# Side-chain substitutions in a minibinder against a cyanobacterial CheW-like protein

The starting design is a 77-residue minibinder that rests its second and third helices against a CheW-like domain-containing protein from Cyanobacteriota. All structures and effects on binding described here are computed predictions, not experimental measurements.

The target sequence, which may be one domain of the protein, is: MDNSVLTLTTTRRGEIAPPNLGESYLKFEVGQGTQVGLPMRQVQEVMVLQPRYLTPIPNMMPGLLGLMHRRSKVLWVIDLAMLLDVGRLDYSPQQYDIVILRTGSIAVAAAVKRVDGIAWALPDTLQPVPSHVTKGLIPYSRACILQAQDVIFMLDGEAILQAPLLQHS

The starting binder sequence is: DNKYIQQFRQLLSSTKNPSIQQFVRQMIRQMQHMIEQLKEEEEEEDDEDDEEEEEKVLRSMFQILMRLYQQFLKANQ

The predicted pose of the binder on its target:
């Protein structure tokens, strides 16, 4: 393993080298205006899924939309807003916006309202999740970012993959 | 008839419980739906290795559905 030390380079005017933008994350919306992020290292793919390729499964867990296949693997599709208790997707969307999240060999497809793009966050901008947020957010959020008038909940993809609705179904 | 669907049909015939029968019929429909999706993809893409990839998907689907079936049986004891 390489133990190289990163060195900051000072410009001729004594200025610090270009700032570290921090870690990249995928920014997207769930439910009714809930802004969330997922570290890009946990994002396998972003795609659109047409409803005919979603295989619904009769079950008693409202947050499970069904199954899909991708690259010769079968993935659960979850309504992420329902998992986080911040809403739900429309009943009959024309298409699903999908974030496939992965840790190691485990993956799940999260259906979301809208993907906004990639952003960056410095570690010192991350704050603890407030205790008064919806209880569904607490187990799946590792931090939050306060930007102007907005709160972005930084999700924990490993916690999502360990969610009870995924463990026995 | 697909070998996984045949196994579900055997499960369907092995019970007289209407709730279990309904559950297994849905499993059959979902397996058929996945088979139809794979056929549509094969027709649109000329890929000679589709049979192996199709089998991997169908086997994974079958394993998931069987786990759900067993959990459904336990919940209905």
């Amino acid at each position: 393993m390489d133990n190289s030390v990163l060195t900051l380079t000072t410009t001729r005017r004594g200025e610090i080298a270009p700032p570290n933008l921090g870690e990249s994350y995928l920014k997207f919306e769930v439910g009714q205006g809930t802004q969330v992020g997922l570290p890009m290292r946990q994002v396998q793919e972003v795609m659109v899924l047409q409803p005919r390729y979603l295989t619904p499964i009769p079950n008693m867990m409202p947050g499970l939309l069904g199954l899909m296949h991708r690259r010769s693997k079968v993935l659960w599709v979850i309504d992420l807003a329902m998992l986080l208790d911040v809403g739900r997707l429309d009943y009959s969307p024309q298409q699903y916006d999908i974030v496939i999240l992965r840790t190691g060999s485990i993956a799940v497809a999260a259906a979301v309202k809208r993907v906004d793009g990639i952003a960056w966050a410095l570690p010192d901008t991350l704050q603890p999740v407030p205790s008064h947020v919806t209880k569904g957010l607490i187990p799946y959020s590792r931090a939050c970012i306060l930007q102007a008038q907005d709160v972005i909940f930084m999700l924990d993809g490993e916690a999502i993959l360990q969610a009870p609705l995924l463990q026995h179904s | 008839d697909n070998k996984y669907i045949q196994q579900f049909r055997q499960l369907l015939s092995s019970t007289k419980n209407p709730s279990i029968q309904q559950f297994v019929r849905q499993m059959i429909r979902q397996m058929q739906h996945m088979i139809e999706q794979l056929k549509e993809e094969e027709e649109e893409e000329d890929d000679e290795d589709d049979e192996e990839e199709e089998e991997k998907v169908l086997r994974s689907m079958f394993q998931i559905l069987m786990r759900l079936y067993q959990q459904f049986l336990k919940a209905n004891q």

On binder helix 2, Q26, Q30 and H33 lie along the target loop containing T55 and P58. Binder M34, Q37, L38 and E41 gather around target H69, a strand residue, and binder E40 forms a salt bridge with target R52. On helix 3, V57, S60, M61, I64 and L68 cover a surface formed by target L67, H69, S72, V74 and W76, while binder Q71 reaches target H168. Each mutant is made from, and compared with, the best design so far, called the parent.

1. M34T, in helix 2, is predicted to impair binding. The parent's methionine lies against target H69, whereas the threonine mutant cannot be placed on the target with confidence. A short, β-branched side chain probably lacks the reach of methionine and may also suit the helix less well. The starting design remains the parent.

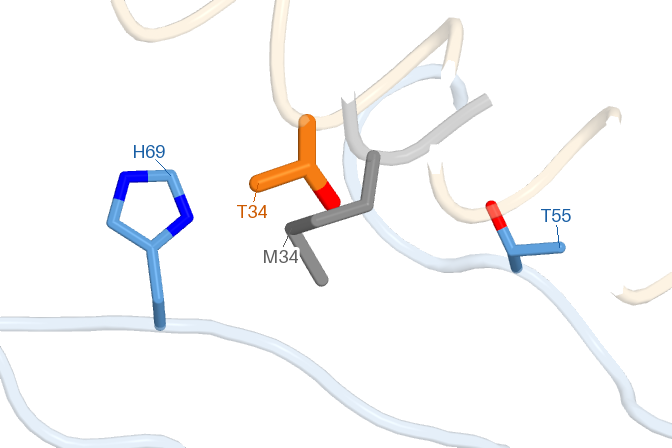
M34T is shown with target T55 and H69, with the old side chain in gray, the new one in orange and target residues in blue. The close-ups each come from a single predicted structure, whose polar contacts are dashed; some don't hold up in repeat predictions, and the text doesn't count them.

2. E41K, in helix 2, leaves predicted affinity about the same. Glutamate rests against target H69 and hydrogen-bonds to it, while lysine only grazes it. Since both the lost bond and the reversed charge are tolerated, this interaction appears to contribute little. E41 is retained.

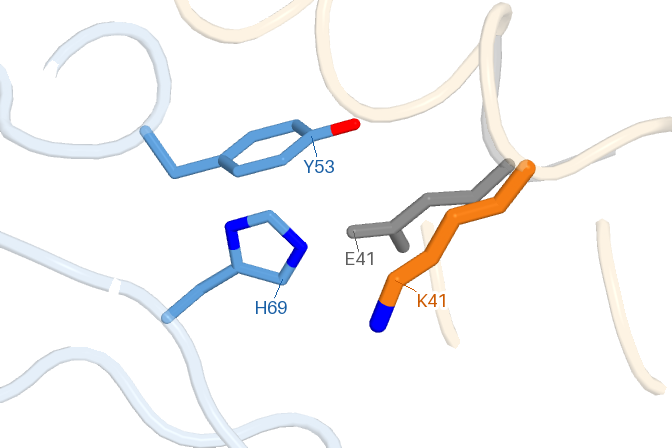
E41K is shown beside target Y53 and H69.

3. With E53Y, in helix 3, predicted affinity is higher. Glutamate hardly reaches target S72, but tyrosine lies against target H69, R71 and S72, hydrogen-bonding to H69 and to the backbone of the other two. Elsewhere, binder L68 gains contact with target M60. Tyrosine plausibly suits this polar strand and loop because it combines a broad packing surface with a hydroxyl group. This mutant becomes the parent.

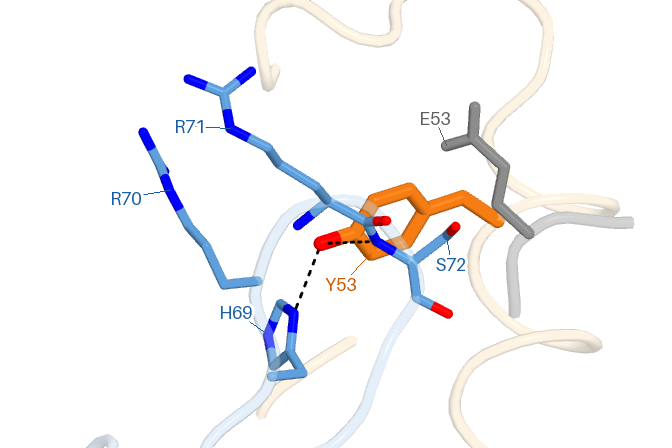
E53Y is shown with target H69, R70, R71 and S72.

4. The helix 3 mutant V57L scores far below the parent. Valine sits against target H69 and S72, and with leucine no reliable binding arrangement emerges. Both residues are hydrophobic, so the likely difficulty is shape: leucine is longer and branches farther from the backbone. The substitution is discarded.

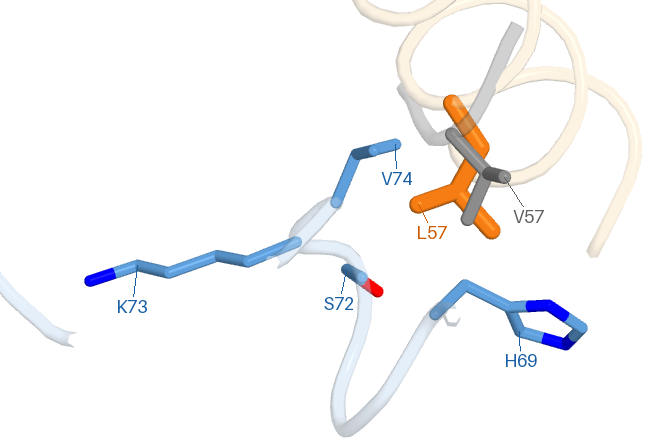
V57L is shown with target H69, S72, K73 and V74.

5. L38Y, in helix 2, is predicted to impair binding severely. Leucine is one of the side chains surrounding target H69, and the tyrosine mutant has no well-defined position on the target. A large, rigid ring may not fit this space, although there are no dependable contacts to confirm it. L38 stays.

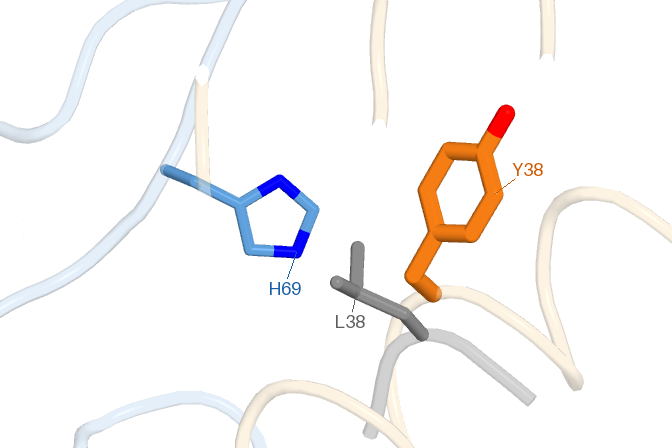
L38Y is shown next to target H69.

6. For L38K, at the same position, predicted affinity is much lower. Lysine puts a charge where leucine meets target H69, and the placement of the binder is again uncertain. Together with the tyrosine result, this suggests that the site favors a nonpolar side chain of moderate size. The parent is unchanged.

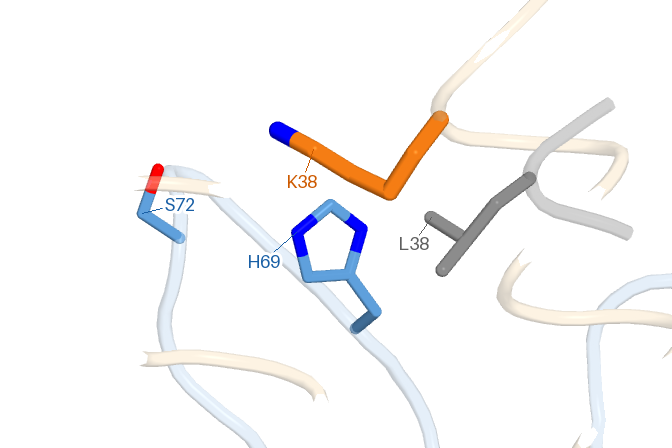
L38K is shown with target H69 and S72.

7. L65F, in helix 3, scores about level with the parent. Leucine only brushes target I57 and L67, whereas phenylalanine makes firm contact with I57. Binder F23 also gains contact with target P58, but binder Q30 loses target I57, and binder H33 loses its packing and hydrogen bond with target T55. These gains and losses may cancel, and the substitution is not kept.

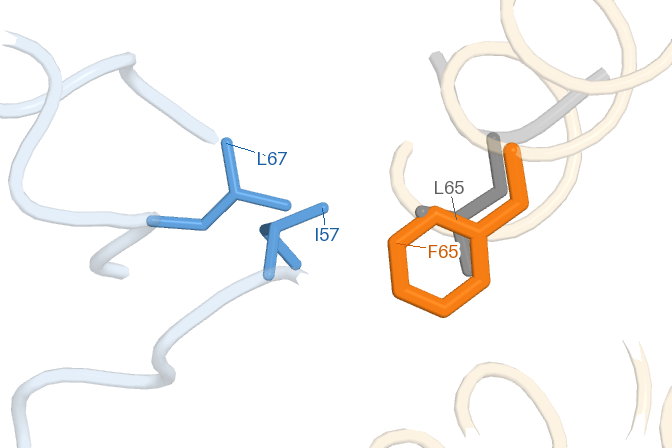
L65F is shown beside target I57 and L67.

8. L68M, in helix 3, lowers predicted affinity. Leucine touches target M60 and W76; methionine keeps W76 and exchanges M60 for target I57. Binder Q30 also gains a hydrogen bond to the backbone of target P56. The contacts do not readily explain the decline, though a more flexible side chain may be costlier to hold in place. Leucine is retained.

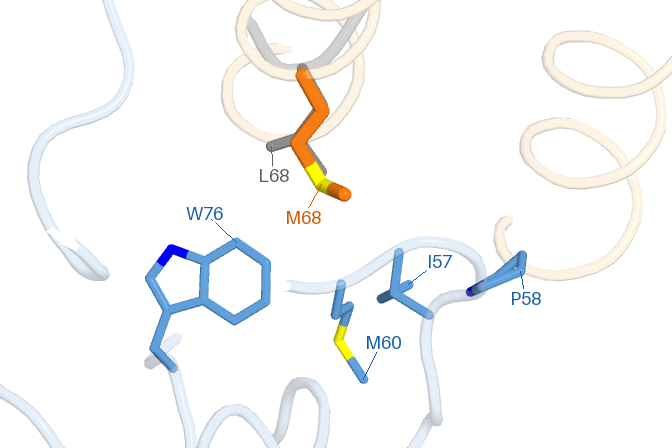
L68M is shown with target I57, P58, M60 and W76.

9. The V57I mutant scores below the parent. Isoleucine preserves valine's contacts with target H69 and S72 and adds target K73 and V74, but binder Y53 loses its hydrogen bond to the backbone of target S72. One extra carbon may be enough to disturb the tyrosine a helical turn away. The penalty is milder than with leucine, perhaps because isoleucine shares valine's β-branch. V57 stays.

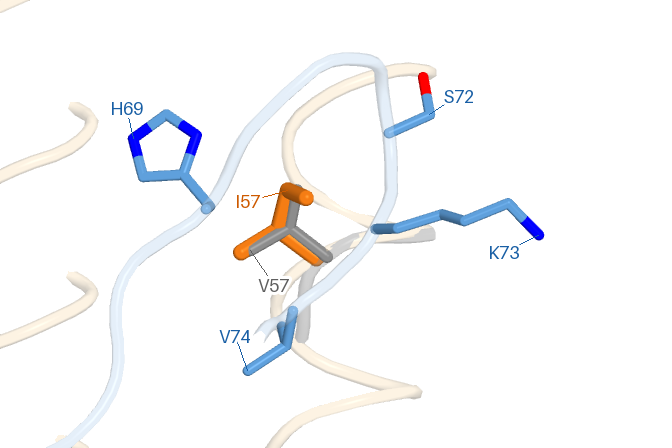
V57I is shown among target H69, S72, K73 and V74.

10. E40N, in helix 2, has essentially no effect on predicted affinity. The salt bridge to target R52 disappears, and asparagine finds no consistent partner on the target. Ion pairs at the edge of an interface often yield little because water competes for both charges, which may be the case here. The parent keeps E40.

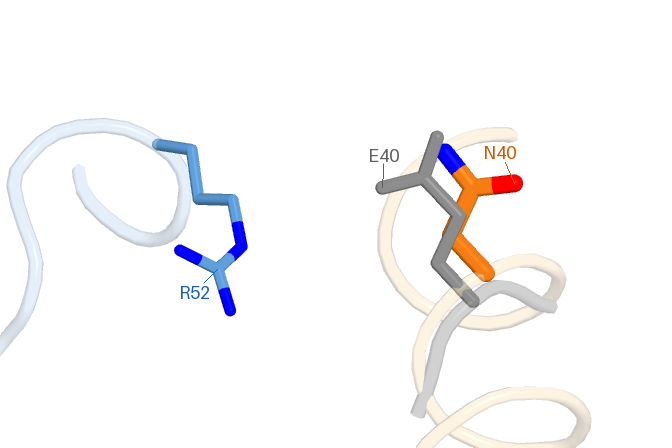
E40N is shown next to target R52.

11. Y53N, in binder helix 3, is predicted to impair binding. Asparagine touches only target S72, giving up tyrosine's hydrogen bonds and its packing against target H69 and R71. Binder Q37 gains contact with target H69, but binder H33 loses its hydrogen bond to target T55, and binder E41 no longer rests on target Y53. Like the original glutamate, asparagine seems to offer polarity without the necessary reach or ring surface. The tyrosine is retained.

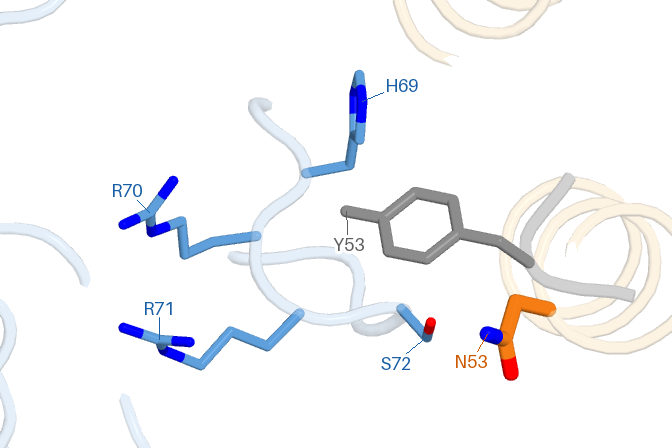
Binder Y53N is shown with target H69, R70, R71 and S72.

12. With V57M, predicted affinity is far lower. In place of valine's defined contacts with target H69 and S72, the mutant yields no trustworthy model of the complex. Leucine, isoleucine and methionine all score below valine, which suggests a tight space where added hydrophobic bulk is a liability. The parent stands.

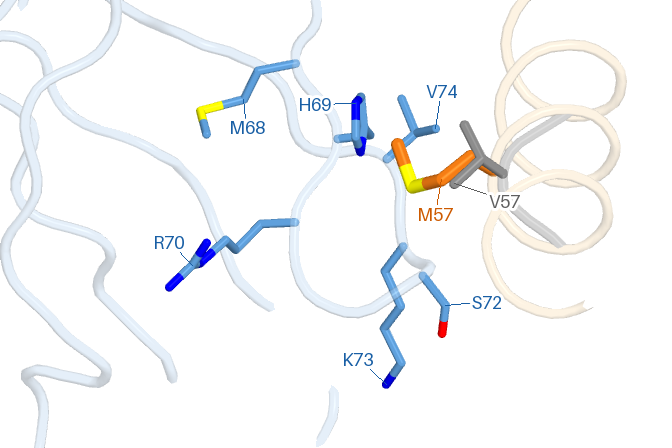
V57M, superimposed on the parent's pose, is shown with target M68, H69, R70, S72, K73 and V74.

13. Q30S, in helix 2, is predicted to improve binding greatly. Glutamine lies across target T55, I57 and P58, whereas serine hydrogen-bonds to the backbone of target P56. Binder F23 gains contact with target P58 and N59, and binder F72 with target N59, while binder I64 and L68 lose target W76 and M60, respectively. The smaller residue probably lets this loop settle against both phenylalanines while supplying a partner for its backbone. This mutant, carrying E53Y and Q30S, becomes the parent.

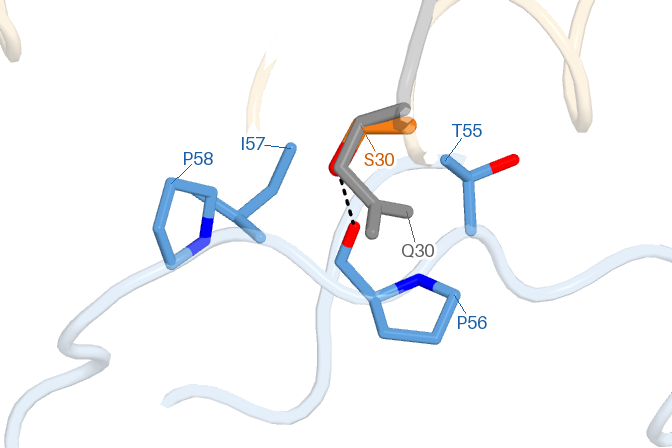
Q30S is shown beside target T55, P56, I57 and P58.

14. L68W scores about the same as the parent. Leucine now contacts only target W76, while tryptophan also reaches target I57, L64 and H168 and hydrogen-bonds to the backbone of target P58. In addition, binder S60 bonds to the backbone of target V74, binder M61 meets that valine, and binder I64 regains target W76. The position evidently has room for a large ring, but the contacts do not explain why it brings no advantage. L68 is retained.

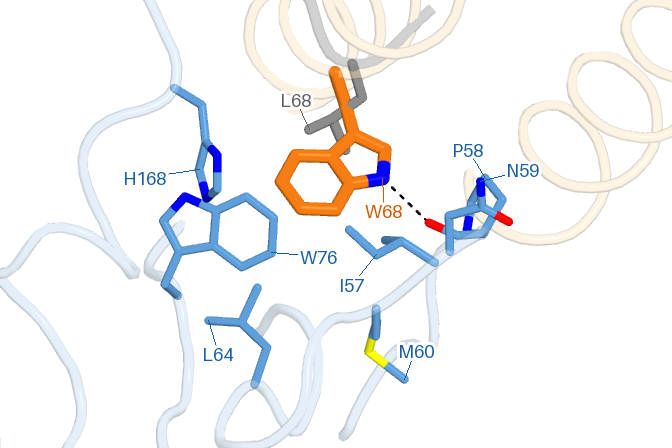
L68W is shown with target I57, P58, N59, M60, L64, W76 and H168.

15. K56R, in helix 3, is predicted to leave binding largely unchanged. Arginine rests against target S72 as lysine does, although binder F72 loses contact with target N59. The two long, positively charged side chains appear interchangeable here, and the parent keeps lysine.

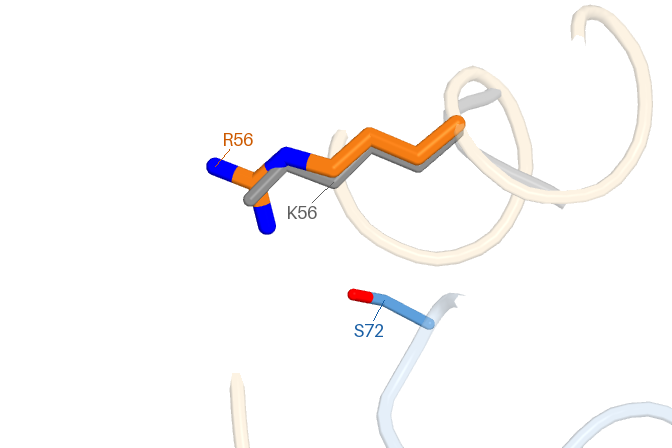
K56R is shown next to target S72.

16. The helix 3 mutant S60Q scores above the parent. Serine simply touches target V74, whereas glutamine lies against target K73 and V74 and hydrogen-bonds to the backbone of target S72 and V74. Binder M61 also gains contact with V74. The longer side chain, ending in an amide that can both donate and accept hydrogen bonds, seems well matched to the exposed backbone where loop meets strand. S60Q is carried forward in the new parent.

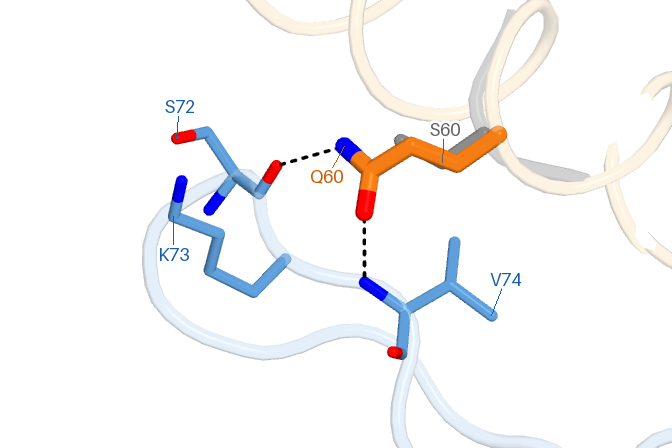
S60Q is shown with target S72, K73 and V74.

17. For S30F, predicted affinity is much lower. Phenylalanine spreads over target T55, P56, I57 and P58 but cannot make serine's hydrogen bond. Binder F23 loses target P58 and N59, and binder M61 loses target V74. As with glutamine, bulk at this position probably holds the loop away from its other partners, even though the side chain itself touches more of the target. Serine stays.

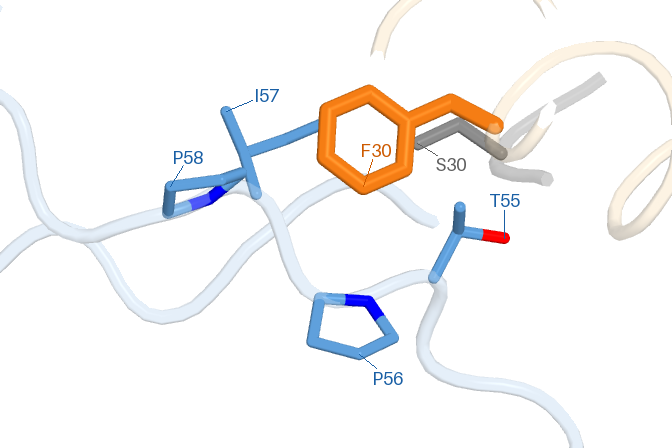
S30F is shown with target T55, P56, I57 and P58.

18. Q71R, in binder helix 3, scores on a par with the parent. Arginine preserves glutamine's hydrogen bond to the backbone of target H168 and adds packing against target H168 and S169. These residues end the target chain and may be too mobile for extra contact to matter. The substitution is not adopted.

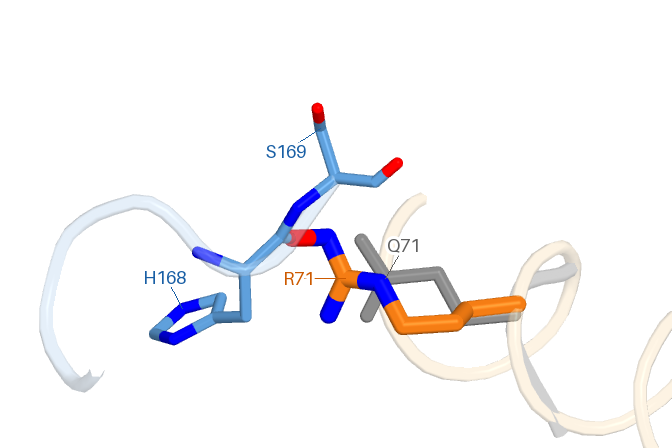
Binder Q71R is shown beside target H168 and S169.

The best design overall is mutant 16, which combines Q30S, E53Y and S60Q. Its predicted affinity is far higher than that of the starting design, and its interface is modelled with confidence.

Its sequence is: DNKYIQQFRQLLSSTKNPSIQQFVRQMIRSMQHMIEQLKEEEEEEDDEDDEEYEEKVLRQMFQILMRLYQQFLKANQ

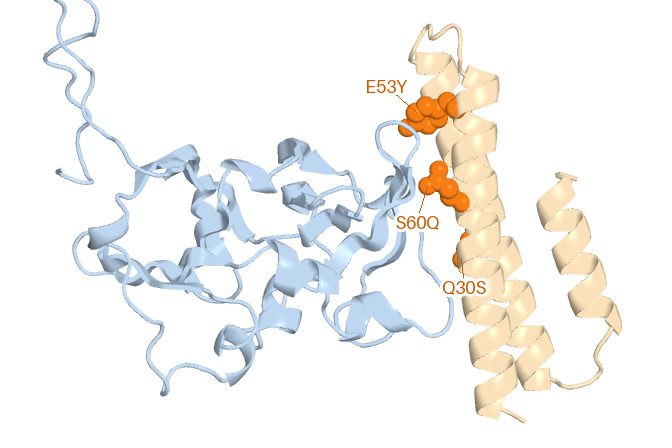
The whole final complex is shown with the target in pale blue, the binder in pale orange and the side chains introduced by Q30S, E53Y and S60Q as orange spheres.

The predictions favor a binder that hydrogen-bonds to the target's backbone in two regions, using side chains whose length matches the gap. At the target loop from T55 to N59, they favor a small hydrogen-bonding residue, serine, at binder position 30, with binder F23 and F72 packing against the same loop. Along the target segment from H69 to V74, they favor greater reach, with tyrosine at binder position 53 and glutamine at 60.

These polar contacts accompany a closely fitted hydrophobic set around target H69: methionine at binder position 34, leucine at 38 and valine at 57. Binder M61 and I64 cover target L67 and V74, although no alternatives are examined there. Against target W76, binder position 68 accepts leucine or tryptophan more readily than methionine. The substitutions examined at binder positions 40, 41, 56, 65 and 71 make little predicted difference. The changes to avoid in the binder, according to the predictions, are bulk at 30, anything larger than valine at 57, tyrosine or lysine at 38, threonine at 34 and a smaller polar residue in place of tyrosine at 53.